What makes a minibinder hold on to the DUF3055 domain-containing protein from Bacillus, one mutation set at a time

The surface in question is a mixed one. The binder lies across a stretch of the target built from helix, strand and loop, where greasy and aromatic side chains sit close to several acidic ones. The target is a DUF3055 domain-containing protein from Bacillus (the sequence may be just one domain of it), and the binder is an 81-residue helical minibinder. The structures and the binding effects here are all computed; nothing was measured, however plausible it looks.

Target sequence: MFDYLYQTTEDTKVHHVGFVTNDFRYDLALIYTNQFFGKTMILCIQSGTSALFDHSDLDDIDMVQSVFKLRTPQEAAEIANFLRYQISNLPFENQY
Starting binder: GIEEIEEGIEWVAKELLRIKKSGEYDSEEAEYIFSKIDSLIEEVERELKINRRNTEAVITLQAMLFRLYLLKNVLIEIVNQ

In silico complex, binder last:
Amino acid sequence: MFDYLYQTTEDTKVHHVGFVTNDFRYDLALIYTNQFFGKTMILCIQSGTSALFDHSDLDDIDMVQSVFKLRTPQEAAEIANFLRYQISNLPFENQY
Amino acid sequence: GIEEIEEGIEWVAKELLRIKKSGEYDSEEAEYIFSKIDSLIEEVERELKINRRNTEAVITLQAMLFRLYLLKNVLIEIVNQ
Repeated sequence: MFDYLYQTTEDTKVHHVGFVTNDFRYDLALIYTNQFFGKTMILCIQSGTSALFDHSDLDDIDMVQSVFKLRTPQEAAEIANFLRYQISNLPFENQY
Repeated sequence: GIEEIEEGIEWVAKELLRIKKSGEYDSEEAEYIFSKIDSLIEEVERELKINRRNTEAVITLQAMLFRLYLLKNVLIEIVNQ
């Protein structure tokens, strides 16, 4: 039996994307959860790491390179631009 | 620094577990824990910017941010019961 700090369920969208940059494959999951107060959880399969980013966090190319162990600053900039686009273009419906 | 943040997160987790097991807290206690969580989040964000080129530090701090937000949700659930 576990002592749970939390155990909760959320209905959310997960955007799975796989792509090739130069000579390397990346597989990402973007989890558009409400649990992180405006940040999106991004899981990178290749690095085995995740991060909580909002749009402005993705301006920090060094942080993106560091957390996902990306090979070059150019690769990190491309992935950060992609992620900024994905977060900005989330199919979130307007609230009434 | 990072060690002080870890100690703070551990304290919050222990306090929330105590409250969940006992079912007892007051509004001043809840307000204090909320304030502590938010302060720790701010400290993590500052450390992320300072250490943004240090992979091990960024991974640790991102994990801390994850933990703090989930602990904040725990407290929100508690006070909304």

In the starting model, binder helix 3 did most of the covering. It ran from T55 and V58, over the target's S66 and V67, past L65 and F66, near the target's F36, M41 and L52, to N73 and I76 by the target's Q35 and F37. The binder's R52 and R53, in the loop before that helix, faced the target's D60 and D62. Helix 1 sat over the target's D3, Y4 and L5. Each design below was built on the parent, meaning the best design so far, and replaced it only if predicted to be better.

The first design carried R52Y and L65W. R52 had salt bridges to the target's D60 and D62 and also touched M63, while its backbone hydrogen-bonded to S66. L65 lay against the target's K39 and L52. After these two mutations, the predicted affinity for the target was far lower, so the parent stayed. The model gave no reliable placement for either new side chain, so there were no contacts to read. Tyrosine has no positive charge to offer two aspartates, which may be part of it, but L65W can't be ruled out.

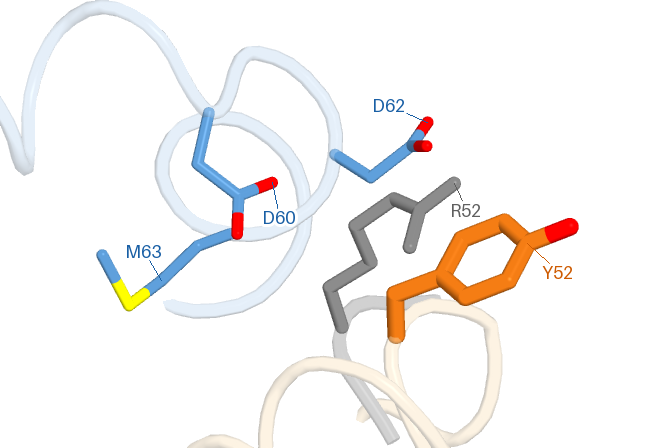
Close-up of R52Y, with the old side chain in gray, the new one in orange and the target's D60, D62 and M63 in blue. Only one of the repeated predictions is pictured each time, with dashes for its possible hydrogen bonds; only those that persist from model to model count as bonds in the text.

Next came L17I and L71K, both facing the target's N-terminal stretch. L17 lightly brushed D3, Y4 and L5, and L71 sat on L5. Basically, the pair pushed predicted binding nowhere, and the parent was kept. I17 now grazed only L5, and K71 still rested on L5. Presumably this edge contributes little that depends on the exact side chain.

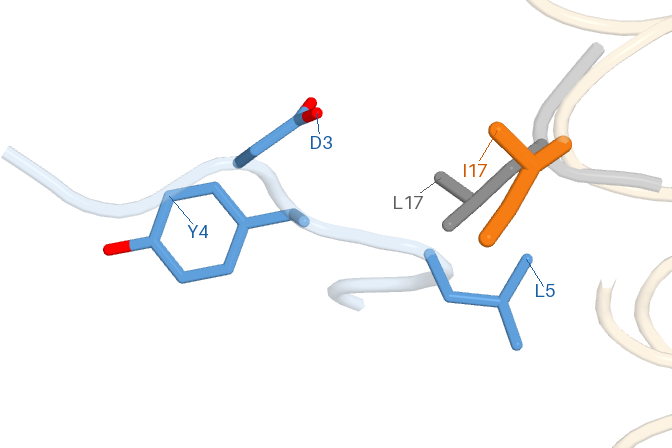
Close-up of L17I, with the target's D3, Y4 and L5.

The next design combined K21E with F66L. K21 had a salt bridge to the target's D3, and F66 covered F36 and M41. With both mutations on board, the binder's engagement with the target was predicted to be impaired, and the parent stayed. E21 now put a negative charge near the negative D3, a likely cost. L66 still touched F36 and M41, but it is smaller than phenylalanine, so the blame can't be divided.

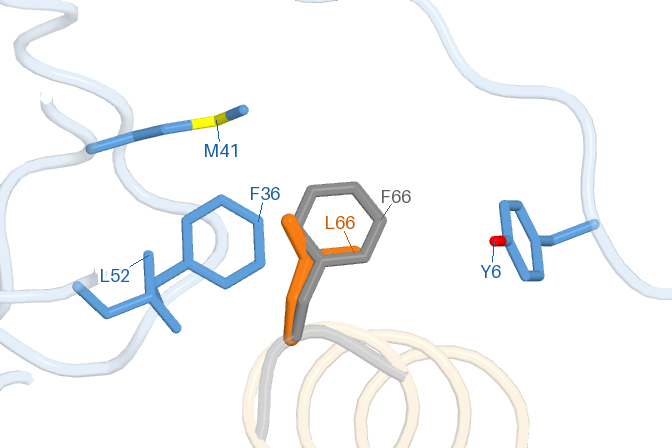
Close-up of F66L in the design with K21E, with the target's Y6, F36, M41 and L52.

F66L came back in the next design, alongside L48Q and N73S. L48 packed against the target's M63. N73 used its side chain to hydrogen-bond to Q35 and also touched F37. The three mutations left the binder's modelled hold on the target looser than the parent's, and they were dropped. Q48 stayed on M63, L66 kept F36 but lost M41, and S73 only skimmed Q35 and F37. The shorter serine probably couldn't replace asparagine's hydrogen bonds, though the three changes weren't separated.

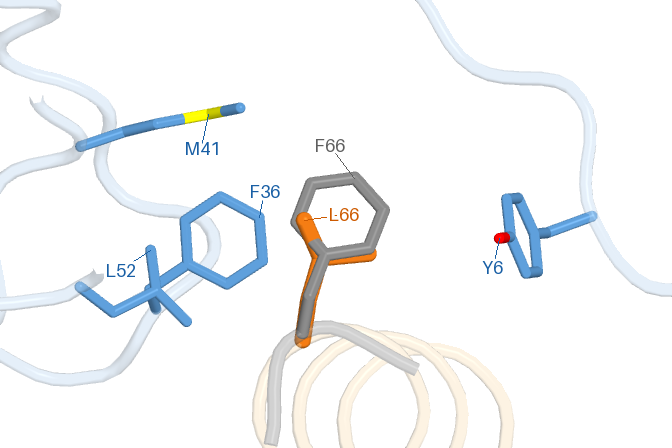
Close-up of F66L in the design with L48Q and N73S, with the target's Y6, F36, M41 and L52.

The next design had T55S and F66M. T55 hydrogen-bonded through its side chain to the backbone of the target's S66 and touched K69; F66 was on F36 and M41, as before. After T55S and F66M, the predicted affinity for the target was higher, and this became the new parent. S55 kept the hydrogen bond but let go of K69. M66 touched F36, M41, S50, A51 and L52, perhaps because methionine is long and flexible. The binder's E45 lost its salt bridge to K39 along the way, and R52 no longer touched D60.

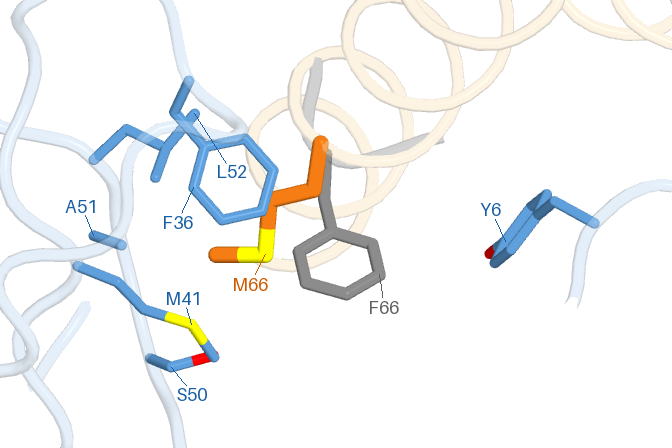
Close-up of F66M, with the target's Y6, F36, M41, S50, A51 and L52.

R52Y was then tried again, with L16K and E77W. R52 now had its salt bridge to the target's D62 alone, plus the backbone hydrogen bond to S66. L16 just reached L5, and E77 had no steady contact. Basically, this set pushed predicted binding sharply downward, and the parent stayed. Y52 still touched D62 and kept the backbone hydrogen bond, but the salt bridge was gone, which is the likeliest single loss. K16 had gained a hydrogen bond to the backbone of Y4, and W77 found nothing steady.

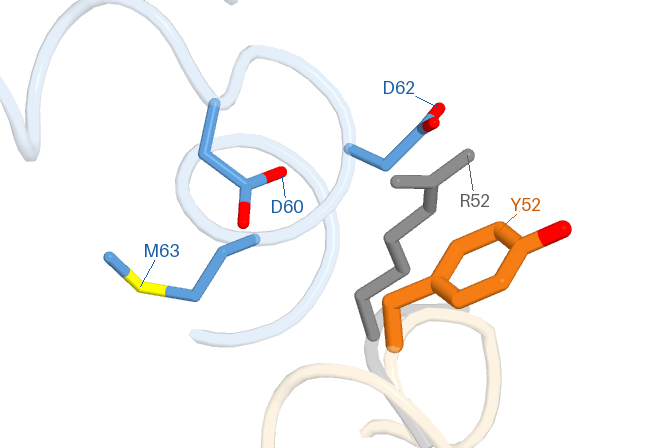
Close-up of R52Y in the design with L16K and E77W, with the target's D60, D62 and M63.

The next design paired L65I with L71N. L65 sat on the target's L52 and L71 on L5. With the two mutations, the binder's engagement with the target was predicted to be preserved, but no better, so they weren't carried forward. Both new side chains made only light contact with those same residues. Meanwhile Q62 picked up the target's V67, and V74 let go of L5. Neither original leucine contact looks critical.

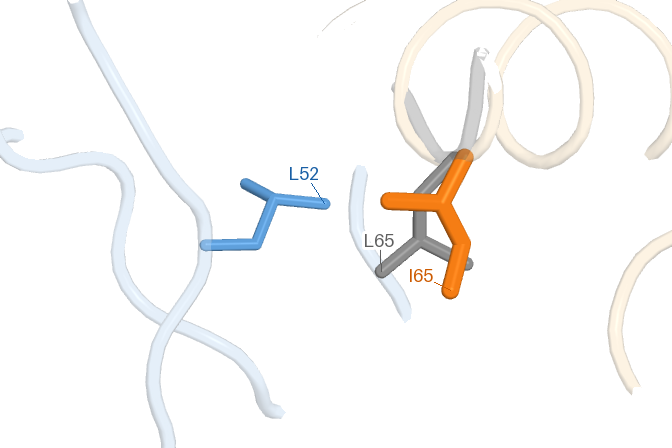
Close-up of L65I, with the target's L52.

R53K and L70K came next. R53 had a salt bridge to the target's D62, and L70 lay against Y6, Q35 and F36. The two mutations left the binder's modelled hold on the target tighter than the parent's, and they became part of the new parent. K53 still touched D62, though without a listed salt bridge. K70 stayed on Y6 and F36 and added a hydrogen bond to Q35, a plausible gain from swapping a greasy tip for a polar one.

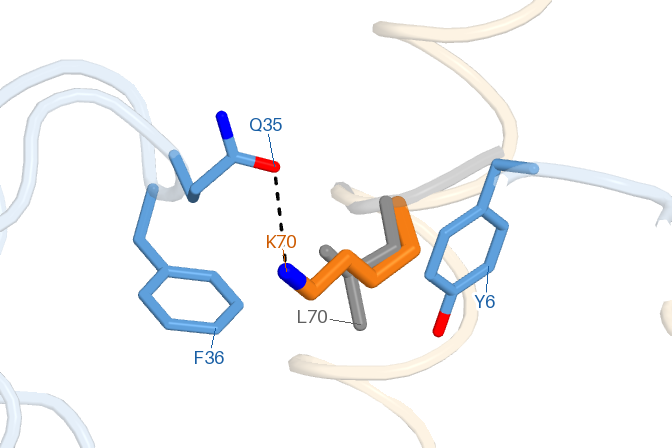
Close-up of L70K, with the target's Y6, Q35 and F36.

The next design had V58I, K70S and I76E. V58 packed against the target's S66 and V67, K70 had the contacts just described, and I76 sat on F37. After these three mutations, the predicted affinity for the target was far lower, and the parent stayed. I58 added M63, S70 hydrogen-bonded to Y6 and Q35 but lost F36, and E76 remained on F37. A charged glutamate is a poor match for a greasy phenylalanine, but the contacts alone don't explain so large a drop.

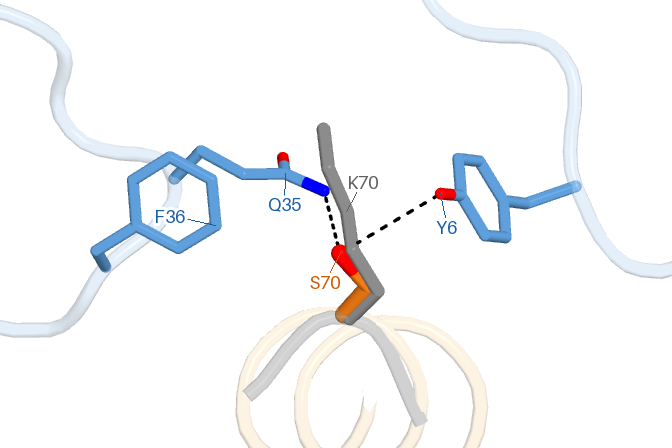
Close-up of K70S, with the target's Y6, Q35 and F36.

M66F and K70L, tried together, returned both positions to their starting residues. M66 was touching the target's F36, S50, A51 and L52; K70 was on Y6 and F36 and bonded to Q35. Basically, the reversal pushed predicted binding downward, so M66 and K70 were kept. F66 touched only F36 and M41, and L70 lost the hydrogen bond to Q35, as a side chain with no polar group must. The salt bridge between the binder's E45 and the target's K39 came back, without rescuing the design.

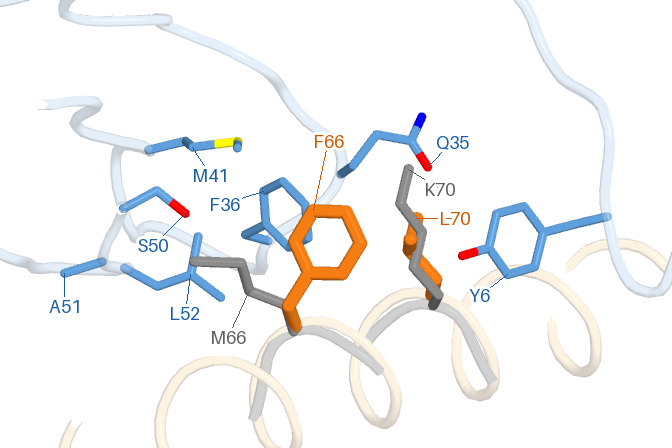
Close-up of M66F and K70L, with the target's Y6, Q35, F36, M41, S50, A51 and L52.

The next design took S27E, A63N and E77D, three positions with no steady contact to the target. With these mutations, the binder's engagement with the target was predicted to be enhanced, and the design became the new parent. N63 now brushed S50, while E27 and D77 still touched nothing steadily. L17 gained L5, but L71 and V74 lost it. The contacts don't explain the improvement, and nothing shows which mutation mattered.

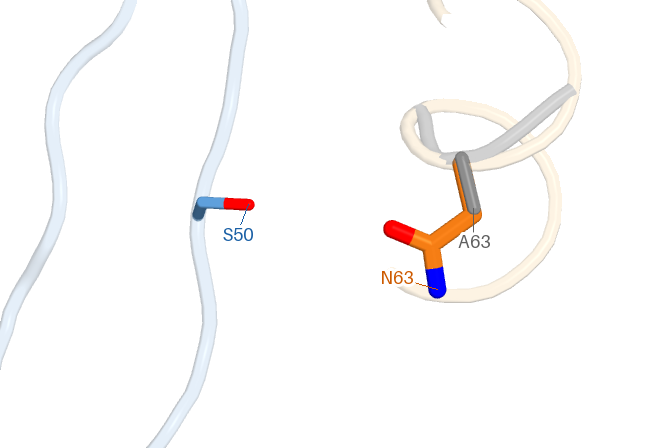
Close-up of A63N, with the target's S50.

A13Y, K53N and I59H followed. A13 just met the target's L5, K53 lay on D62, and I59 packed against T49 and V67. Together they left the binder's modelled hold on the target far looser than the parent's, and none was kept. Y13 made fuller contact with L5, and N53 stayed on D62, but H59 kept T49 and lost V67. A polar histidine probably suits that greasy spot poorly. L17 also came away from D3 and L5.

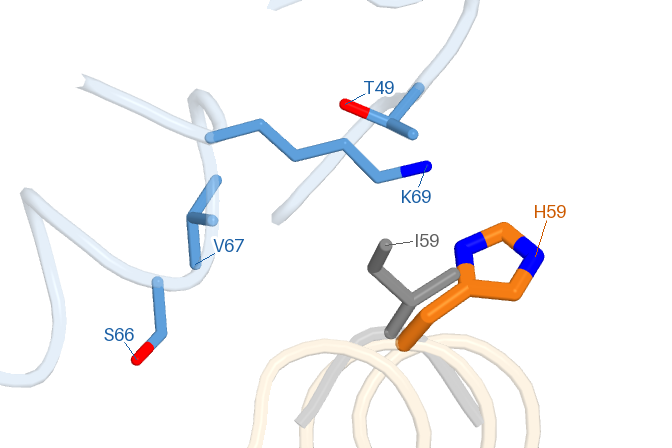
Close-up of I59H, with the target's T49, S66, V67 and K69.

The next design carried I33L, K53R and M66Q. I33 had no steady target contact, K53 was on the target's D62, and M66 was on F36, S50, A51 and L52. After the three mutations, the predicted affinity for the target was about the same, and the parent stayed. R53 regained the salt bridge to D62. Q66 kept F36 and L52 and hydrogen-bonded to S50, which may have made up for the lost greasy contact with A51.

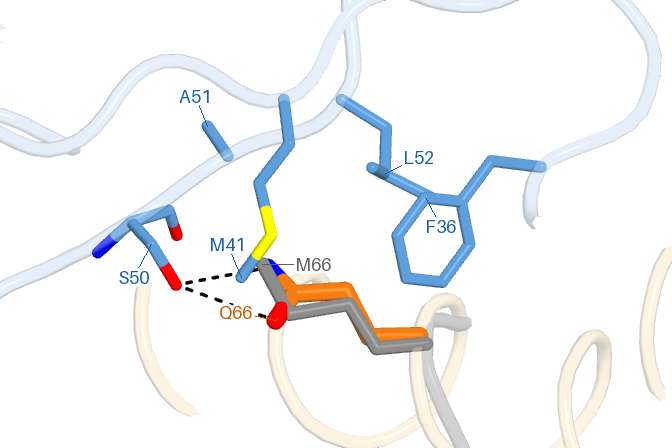
Close-up of M66Q, with the target's F36, M41, S50, A51 and L52.

L16Y, K53I and M66F were tried next. L16 grazed the target's L5, while K53 and M66 had the parent contacts given above. Basically, the trio pushed predicted binding downward, and the parent was kept. Y16 packed on L5 and bonded to its backbone, but K20 lost its own hydrogen bond there, and K21 came off D3. I53 touched D62 with no charge to offer it, and F66 was back to F36 and M41. Any of these could have contributed.

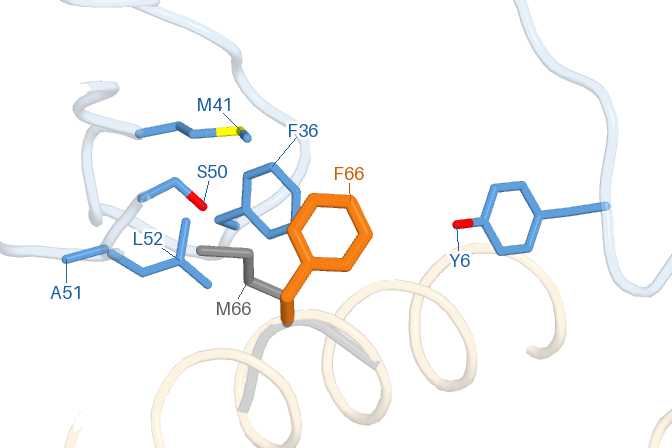
Close-up of M66F in the design with L16Y and K53I, with the target's Y6, F36, M41, S50, A51 and L52.

The next design had N54D and L68A. N54 only skimmed the target's S66, and L68 had no steady contact. With both mutations, the binder's engagement with the target was predicted to be preserved, and the parent remained. D54 skimmed S66 just as lightly, and A68 touched nothing, so there was little at the interface to change.

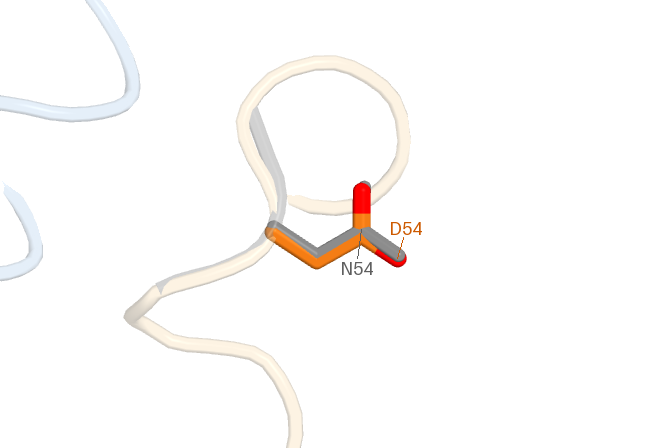
Close-up of N54D, where no target residue is close enough to be drawn.

V58I returned with I59A. V58 was on the target's S66 and V67, and I59 on T49 and V67. The pair left the binder's modelled hold on the target looser than the parent's, and it was dropped. I58 kept only V67, and A59 had no steady contact at all. Alanine is probably too small to fill the space isoleucine had covered.

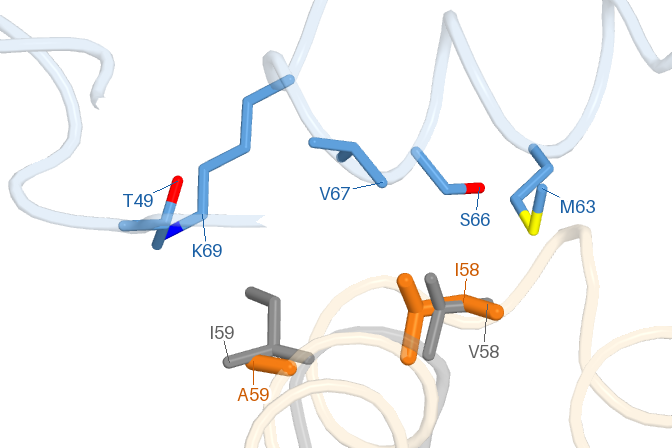
Close-up of V58I and I59A, with the target's T49, M63, S66, V67 and K69.

M66F and K70L then came back with R67E. M66 and K70 had their usual parent contacts, and R67 had no steady one. After the three mutations, the predicted affinity for the target was lower, and the parent stayed. This time F66 touched F36, M41, S50, A51 and L52, so lost contact at 66 can't be the explanation. L70 again lacked the hydrogen bond to Q35, a likelier cost, and L17 came off D3 and L5.

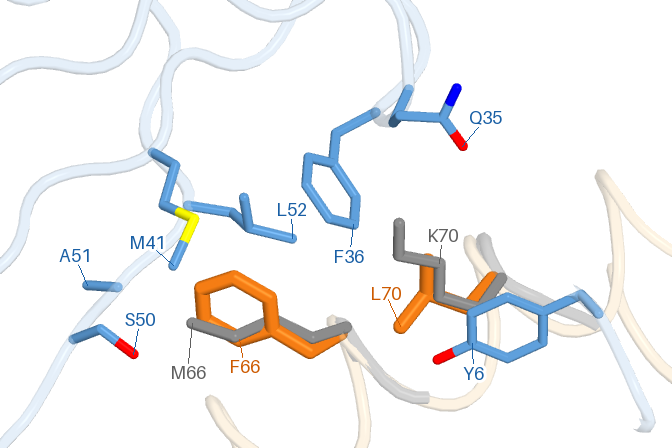
Close-up of M66F and K70L in the design with R67E, with the target's Y6, Q35, F36, M41, S50, A51 and L52.

The best design overall was therefore the one that added S27E, A63N and E77D to T55S, F66M, R53K and L70K. It was predicted to bind far better than the starting binder.

Best binder: GIEEIEEGIEWVAKELLRIKKSGEYDEEEAEYIFSKIDSLIEEVERELKINRKNSEAVITLQNMLMRLYKLKNVLIDIVNQ

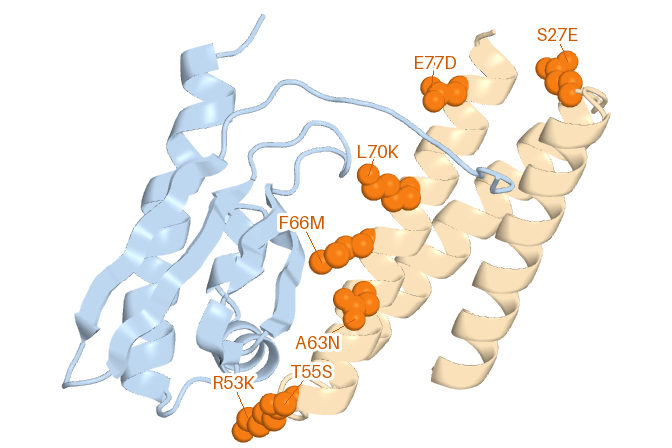
The whole final complex, with the target in pale blue, the binder in pale orange and the side chains that differ from the start as orange spheres.

So what does this target want? The predictions favor a positive side chain at binder position 52, facing the target's D62: tyrosine went with a large loss both times, though always in company. At 53, lysine and arginine both served, while asparagine and isoleucine appeared only in weaker designs. Position 59 favors a greasy side chain big enough to cover T49 and V67; histidine and alanine both came with losses. At 66, by F36 and the strand carrying S50 to L52, a long, flexible side chain looks best: methionine did well, glutamine held level, and leucine and phenylalanine did worse in mixed sets. At 70, lysine can lie on Y6 and F36 and still bond to Q35. Keep N73 for its bonds to Q35, and S55 for its bond to the backbone of S66. I'd avoid a negative charge at 21, near D3, and at 76, on F37, though neither was tested alone. Positions 17, 65 and 71 tolerated the modest swaps tried. Finally, don't just count contacts: the gain from S27E, A63N and E77D came with almost no new ones.